Antibody Fv variants against a halobacterial acyl dehydratase

The target is an acyl dehydratase from Halobacteria (residues unprefixed): MNDIDSVSVGDRLTLEKEPSRPQLFRFSAMAWNPHRIHYDPEYAKDVEGHPDVLVQAHFHGASIQQLLLNWLPADGRLAELEWSNVGRAVPDEKLTANAEITAIDEEHGRIEFEVWTESDEGRCADGTAVVVPHE

The starting Fv (heavy chain H:, light chain L:, each numbered sequentially): VH: EVQLVQSGAEVKKPGASVKVSCKASGYTFTAGFFHWVRQAPGQGLEWIGGISTLSGLTVYRRKFQGRVTMTADTSTSTVYMELSSLRSEDTAVYYCARREPRLGYWVWGQGTLVTVSS VL: DVQVTQSPSSLSASVGDRVTITCRSSQSVKYIDGNDYLSWYLHKPGKAPQLLIYEASTRASGVPDRFSGSGSGTDFTLTISSLQPEDFATYYCMQRGRNELTFGQGTKVEIK

Predicted starting complex, target first:
Amino acid sequence: MNDIDSVSVGDRLTLEKEPSRPQLFRFSAMAWNPHRIHYDPEYAKDVEGHPDVLVQAHFHGASIQQLLLNWLPADGRLAELEWSNVGRAVPDEKLTANAEITAIDEEHGRIEFEVWTESDEGRCADGTAVVVPHE
Amino acid sequence: EVQLVQSGAEVKKPGASVKVSCKASGYTFTAGFFHWVRQAPGQGLEWIGGISTLSGLTVYRRKFQGRVTMTADTSTSTVYMELSSLRSEDTAVYYCARREPRLGYWVWGQGTLVTVSS
Amino acid sequence: DVQVTQSPSSLSASVGDRVTITCRSSQSVKYIDGNDYLSWYLHKPGKAPQLLIYEASTRASGVPDRFSGSGSGTDFTLTISSLQPEDFATYYCMQRGRNELTFGQGTKVEIK
């Protein structure tokens, strides 16, 4: 368990994943109703016409969510997550989810992140997140 | 590539206020935490404070608490710093700066000279 | 509050000299991922600060090989292996705190 009270602006979290085509398929079936994940509305319109692209969009958000939830203590929560897909993830290649602290709101107990995913071919998604480390 | 472009030089009298702007332009992601730093003639770099464009959270160095106000307009990717009750020692070049987390480096504005004279 | 102390405050040197500047922080700058997020800047009057080194030892793009950074935890060093005429300037280390930036006092490198 990480010591969340000792973090500073600029701290970076990473999670490496190597998604296979079966994992991407099974993941999208499990993530069908992620009410707490905020989509980019303009990107979501483009993705809705292409089921395979929508599957990959949810995978990026879920990878960032996994990164942050793995880092948070048991009583912490992910309050906000927004992302936009800006590139394509290639199945069977390494994908890295990243989060960097951009601000710490000590008065309200919130930590703000810039988040992104990338592969060897470049950036796949980017966005922001807000976590509450102690409920 | 992210660039920070600041408003032009200002000349003010003691007791007045000045508002400096910093517009982030270029590449796709401009939200973040923007810092303001100044350098008076013959002095070192001095952090004034910063603002989150995601939440509007402000953090001010204690020395400036009560005289500085930072605001942001996320629709134009512009942050502002207003310094009130100006004194001659507030004469300085004022910089905005932001860390680019994905690339790991800092981007600085070109600086805004604020001169406070009678 | 984090305090950052730079040494020396000034020095005189000749072109070709090796210069060493130190930076000591009152608190560790080593982040939870094991990296040291301390930066070195070069600053000349009338110019924006120029990033030389970030993450303690990584040279910024376009920065010549004569600049190197080292150290970890609370103690850091900027080394200029062979001064050039354009290197006479003031150098700053910078540390990040929880939300703030803390600069060292600066080291003025002057021609002997």
């Amino acid at each position: 368990m990480n010591d969340i009270d000792s973090v500073s602006v600029g701290d970076r979290l990473t999670l490496e994943k190597e998604p296979s085509r079966p994992q991407l398929f099974r993941f999208s079936a499990m993530a069908w109703n992620p009410h707490r994940i905020h989509y980019d509305p303009e990107y979501a319109k483009d993705v809705e016409g292409h089921p395979d692209v929508l599957v990959q969009a949810h995978f990026h958000g879920a990878s960032i969510q996994q990164l942050l939830l793995n880092w948070l203590p048991a009583d912490g929560r992910l309050a906000e997550l927004e992302w936009s897909n800006v590139g394509r993830a290639v199945p069977d290649e390494k994908l890295t989810a990243n989060a960097e602290i951009t601000a710490i709101d000590e008065e309200h107990g919130r930590i703000e992140f810039e988040v992104w995913t990338e592969s060897d071919e470049g950036r796949c998604a980017d966005g922001t997140a807000v976590v509450v480390p102690h409920e | 590539e992210v660039q920070l472009v600041q408003s032009g030089a200002e000349v003010k009298k003691p007791g007045a206020s000045v508002k400096v702007s910093c517009k982030a332009s270029g590449y796709t992601f401009t939200a973040g935490f923007f810092h303001w730093v100044r350098q008076a003639p013959g002095q070192g770099l001095e952090w004034i404070g910063g603002i989150s464009t995601l939440s509007g959270l402000t953090v001010y160095r204690r020395k400036f608490q009560g005289r500085v106000t930072m605001t942001a307009d996320t629709s134009t990717s512009t942050v502002y710093m207003e310094l009130s009750s100006l004194r001659s020692e507030d004469t300085a070049v004022y910089y905005c700066a932001r860390r680019e987390p994905r690339l790991g480096y800092w981007v600085w504005g070109q600086g805004t000279l604020v001169t406070v004279s009678s | 509050d984090v305090q950052v102390t730079q040494s020396p405050s000034s020095l005189s040197a000749s072109v070709g000299d090796r210069v060493t500047i130190t930076c000591r922080s009152s608190q560790s700058v080593k982040y939870i991922d094991g990296n040291d997020y301390l930066s070195w800047y070069l600053h000349k009057p009338g110019k924006a600060p120029q990033l030389l080194i970030y993450e303690a030892s990584t040279r910024a793009s376009g920065v010549p090989d004569r600049f190197s950074g080292s150290g970890s935890g609370t103690d850091f060093t900027l080394t200029i292996s062979s001064l050039q005429p354009e290197d006479f300037a003031t150098y700053y280390c910078m540390q990040r705190g929880r939300n703030e930036l803390t600069f060292g006092q600066g080291t003025k490198v002057e021609i002997k």

All structures and binding effects here are computed predictions, not measurements.

L:R96G probably leaves the Fv binding much less tightly, according to the prediction. L:Arg96, in CDR-L3, only grazes the target's Val9, Gly10 and Glu100, yet the glycine mutant cannot be placed reliably on the target. Such slight contacts do not explain the loss.

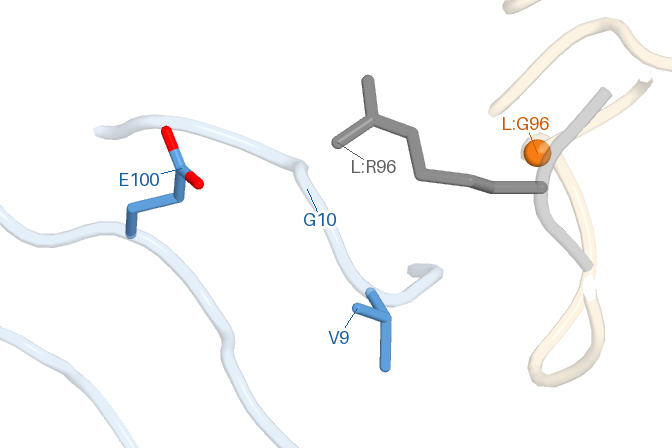
L:R96G overlaid on the earlier pose near Val9, Gly10 and Glu100, with the old residue gray, the new one orange and the target's residues blue. Here and below, any dashes link polar atoms that lie close in one sampled model; some don't hold up in repeat predictions, and the text doesn't count them.

For H:F29Y, predicted affinity is essentially unaltered. H:Phe29 in CDR-H1 has no stable contact, whereas tyrosine hydrogen-bonds to Glu82 and lies against Gly127 and Thr128. The new bond may only repay the cost of taking its polar partners out of water.

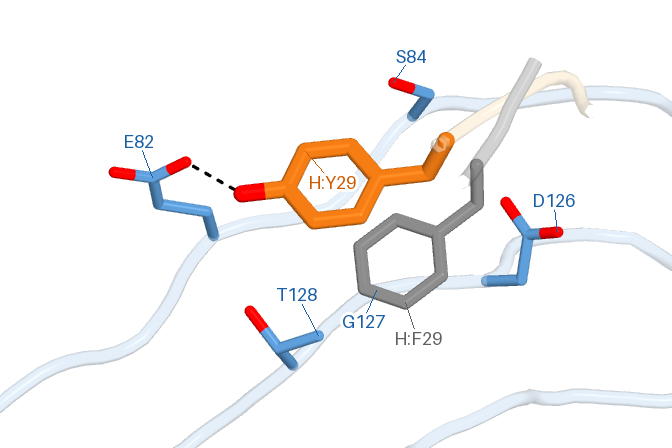
H:F29Y near Glu82, Gly127 and Thr128, with the old binder overlaid on the new pose.

There is reason to expect that L:I32S makes binding neither stronger nor weaker. L:Ile32 in CDR-L1 rests against Val7, Asp11 and Trp71, while serine just brushes Asp11. That packing seems dispensable, and the starting design remains the running best.

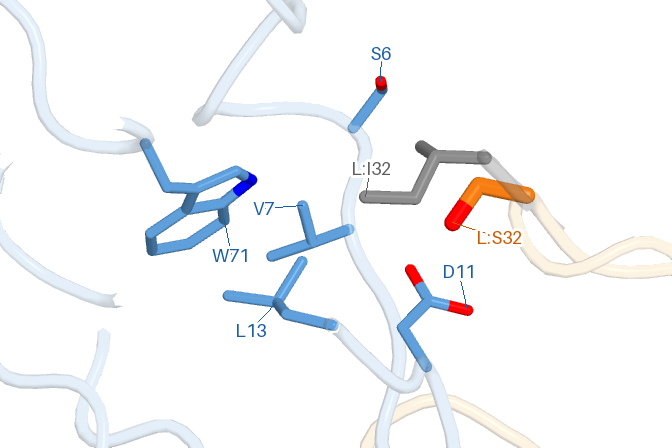
L:I32S beside Val7, Asp11 and Trp71.

Should H:L57N/H:R102Y/L:Y31D/L:R96Q be made, recognition is predicted to deteriorate sharply. Beforehand, H:Leu57 contacts Asp105, H:Arg102 lies against Trp116 and Arg123, and L:Tyr31 covers Gly10 and Asp11. Afterwards there is no dependable pose. Replacing L:Arg96 is a suspect, as is putting an aspartate near Asp11, but the four effects cannot be separated.

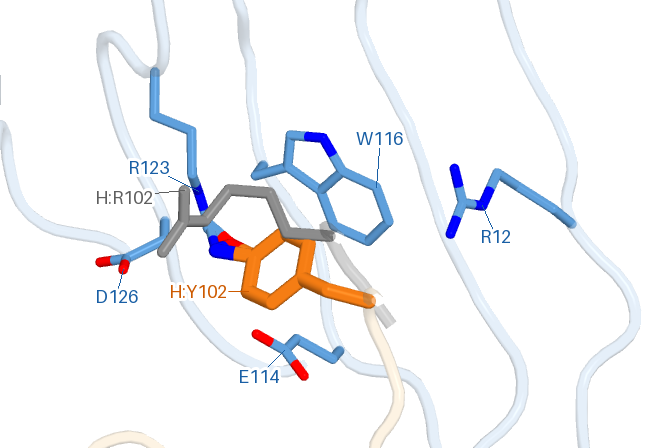
H:R102Y near Glu114, Trp116 and Arg123.

With L:R96L, the modelled Fv appears to bind far less tightly. The glancing contacts with Val9, Gly10 and Glu100 again give way to an uncertain placement. Hydrophobic bulk does no better than glycine, so the arginine may have an indirect role in this background, perhaps shaping the neighbouring loops.

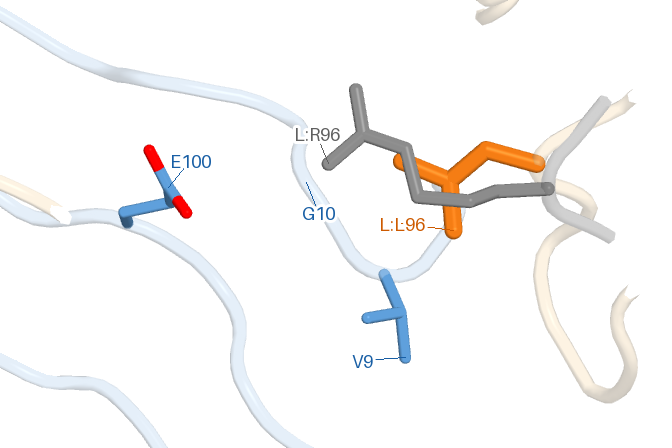
L:R96L overlaid on the earlier pose near Val9, Gly10 and Glu100.

Predicted binding with H:T28W/H:R99Y/L:Y31N/L:R96Y worsens greatly. The mutations remove the salt bridge from H:Arg99 to the target's Glu100, take the ring off Gly10 and Asp11, and add bulk where H:Thr28 skims Arg123 and Asp126. With L:Arg96 also replaced and no credible pose, the cause stays open.

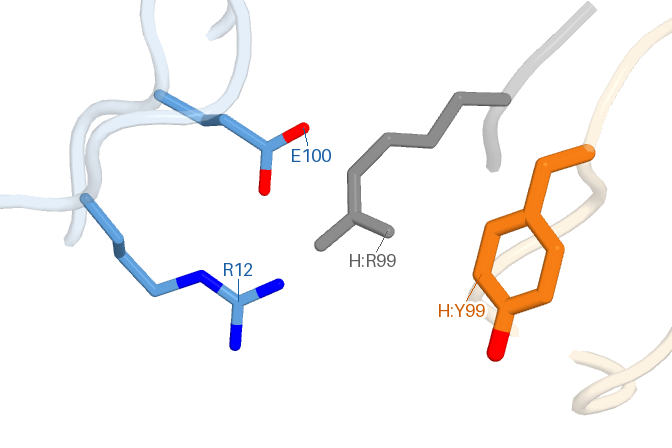
H:R99Y overlaid on the earlier pose beside the target's Arg12 and Glu100.

H:E100I probably leaves the Fv binding more tightly, as modelled. H:Glu100 in CDR-H3 sits close to another carboxylate, the target's Glu114. Isoleucine makes no lasting contact, so the gain most plausibly comes from relieving that repulsion. Elsewhere, L:Arg98 picks up a hydrogen bond to the Ile4 backbone. This mutant becomes the running best.

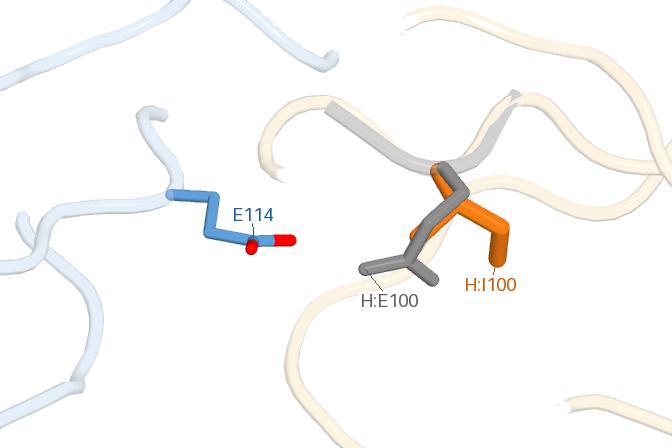
H:E100I beside Glu114.

For L:N99F, predicted affinity is compromised. L:Asn99 in CDR-L3 hydrogen-bonds to the Ile104 backbone. Phenylalanine leans on Ile104 and Glu106, but its ring cannot supply that bond, and L:Arg98 also loses its bond to the Asp5 backbone. The added packing seems a poor exchange, and the mutation is dropped.

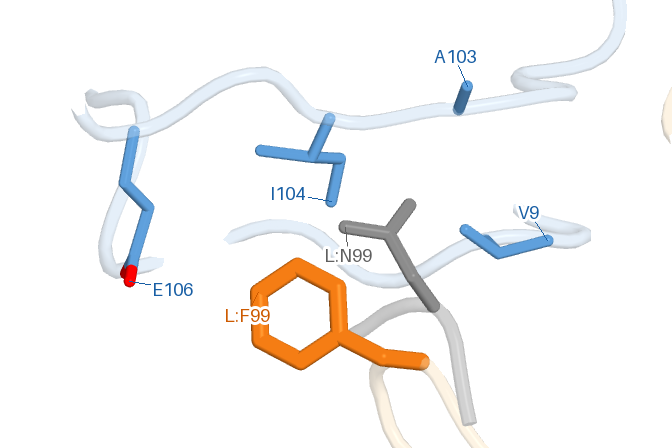
L:N99F beside Ile104 and Glu106.

We can expect H:P101S to make binding neither stronger nor weaker. H:Pro101 in CDR-H3 nestles against the target's Glu100, Glu114 and Trp116. Serine keeps those contacts and hydrogen-bonds to both glutamates, with a backbone bond to Arg12. Desolvation may again cancel the benefit, and proline stays.

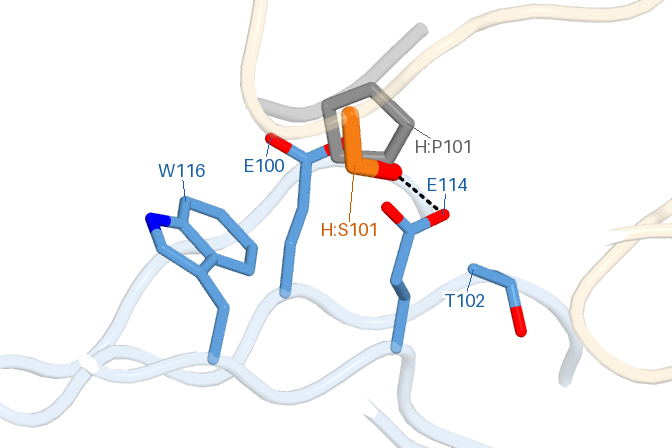
H:P101S among the target's Glu100, Glu114 and Trp116.

Should H:Y27L be made, recognition is expected to continue much as before. H:Tyr27 in CDR-H1 touches Arg123 in the starting design but has no persistent contact in the running best. Leucine has none either, which fits the neutral result, and tyrosine is retained.

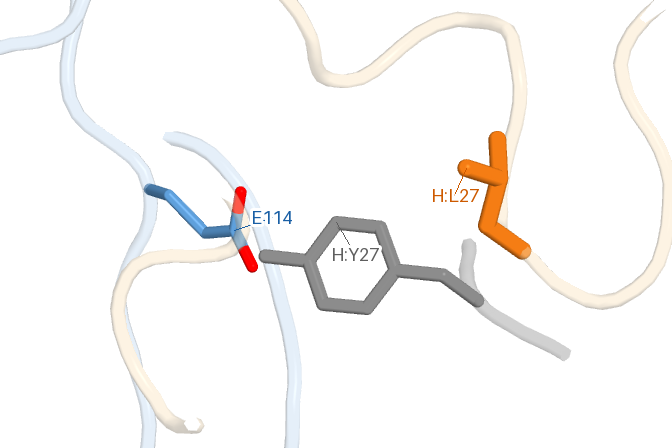
H:Y27L shown with Glu114.

With H:S52K/H:L57Y/H:P101N/H:R102L, the modelled Fv appears to bind much less tightly. In CDR-H2, a long lysine replaces the serine bonded to Glu112, and tyrosine replaces the leucine on Asp105. In CDR-H3, both residues lying against Trp116 change. Crowding or lost packing could be responsible, but there is no trustworthy pose to tell us.

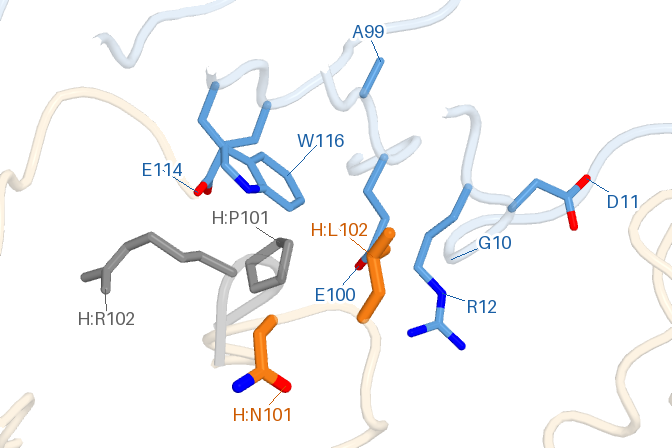
H:P101N/H:R102L overlaid on the earlier pose near the target's Arg12, Glu100, Glu114 and Trp116.

Predicted binding with H:R102Y improves. H:Arg102 lies against Trp116 and Arg123, bringing two positive charges together. Tyrosine keeps both contacts with a neutral ring, which suits an indole and a guanidinium as neighbours and probably explains the gain, despite L:Arg98 losing its Asp5 bond. The mutation joins H:E100I in the running best, and it looks unlikely to be what harms the earlier combination containing it.

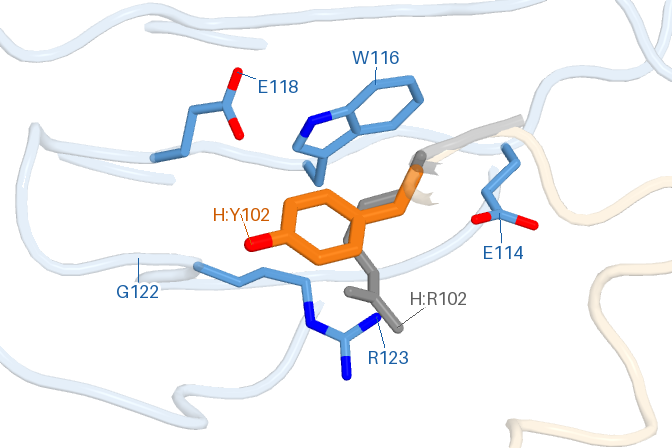
H:R102Y against Trp116 and Arg123.

L:Y31L/L:I32L/L:Y37S/L:R96N probably leaves the Fv binding more tightly, by the same prediction. In CDR-L1, L:Tyr31 by now rests on Ser8, whereas leucine sits on Gly10 and Asp11. L:Leu32 turns a marginal contact with Asp11 into packing and a backbone hydrogen bond. L:Ser37 gives up the tyrosine's packing and hydrogen bond at Gly10, L:Asn96 merely grazes Val9, and H:Tyr102 gains a bond to the Arg123 backbone.

No single mutation can take the credit, and all four enter the running best. L:Arg96 is evidently replaceable here, perhaps because asparagine suits the site or because CDR-L1 changes with it.

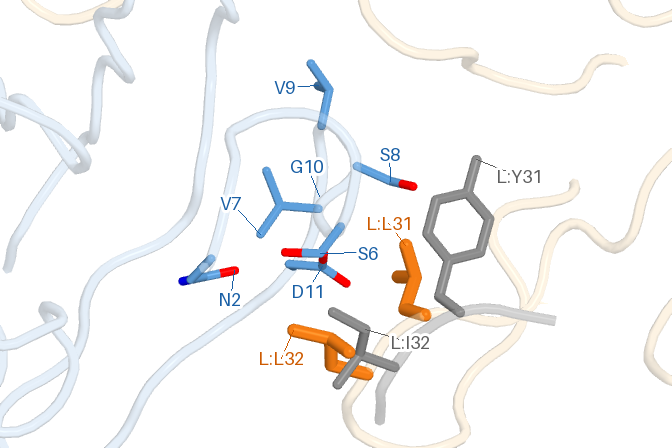
L:Y31L/L:I32L near Ser8, Gly10 and Asp11.

For H:T30L/H:P101Y/L:D33Q/L:N99W, predicted affinity is severely compromised. H:Tyr101 touches Thr102 but lacks the proline's contact with Trp116, and H:Tyr102 loses its bond to Arg123. L:Trp99 still bonds to the Ile104 backbone but shifts its packing to Glu106. L:Gln33 bonds to the Gly10 and Arg12 backbones where aspartate only brushes Arg12, while L:Leu31 leaves Asp11. H:Leu30 loses the threonine's faint contact with Thr128. The larger rings may disturb the fit, though this mutant cannot isolate their effects.

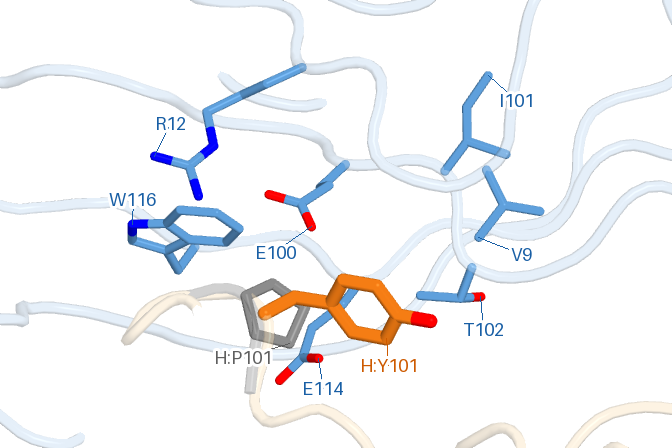
H:P101Y among the target's Glu100, Thr102, Glu114 and Trp116.

There is reason to expect that L:N99W alone makes binding far weaker. The asparagine's hydrogen bond and packing at Ile104 give way to a complex with no well-defined pose. This mutation could suffice to explain the preceding loss, and together with phenylalanine it suggests that large aromatics fit poorly here.

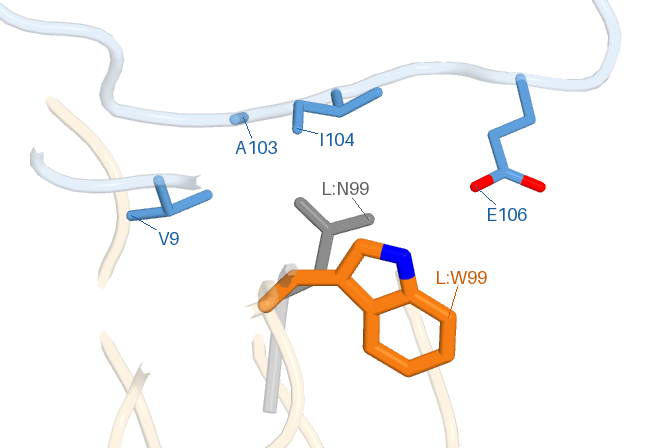
L:N99W overlaid on the earlier pose near Ile104 and Glu106.

The best design overall carries H:E100I/H:R102Y/L:Y31L/L:I32L/L:Y37S/L:R96N. It is predicted to bind far better than the start, with moderate confidence in the modelled interface.

Its sequence: VH: EVQLVQSGAEVKKPGASVKVSCKASGYTFTAGFFHWVRQAPGQGLEWIGGISTLSGLTVYRRKFQGRVTMTADTSTSTVYMELSSLRSEDTAVYYCARRIPYLGYWVWGQGTLVTVSS VL: DVQVTQSPSSLSASVGDRVTITCRSSQSVKLLDGNDSLSWYLHKPGKAPQLLIYEASTRASGVPDRFSGSGSGTDFTLTISSLQPEDFATYYCMQNGRNELTFGQGTKVEIK

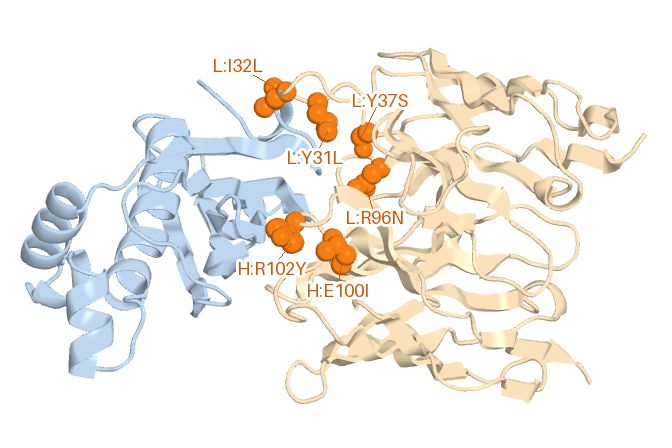
The final complex, with the target pale blue, the binder pale orange and the side chains that differ from the start as orange spheres.

The predictions favor a binder that complements a largely acidic surface. H:Arg98, H:Arg99 and L:Arg98 form salt bridges with the target's Glu114, Glu100 and Glu106, respectively. H:Ser52 and H:Ser55 hydrogen-bond to Glu112, while H:Phe33, H:Leu54 and H:Leu57 supply packing. These roles come from the modelled structure, since none of these residues is mutated alone.

The comparisons favor an uncharged residue at H:100 near Glu114, a compact proline or serine at H:101, a neutral aromatic at H:102 against Trp116 and Arg123, and a small amide at L:99 for the Ile104 backbone. Leucines at L:31 and L:32 near Asp11 are favored as a set with L:Ser37 and L:Asn96. The predictions argue against like charges beside Glu114 or Arg123, large rings at L:99, and glycine or leucine as lone replacements for L:Arg96. Extra hydrogen bonds, as at H:29 and H:101, do not by themselves improve predicted binding.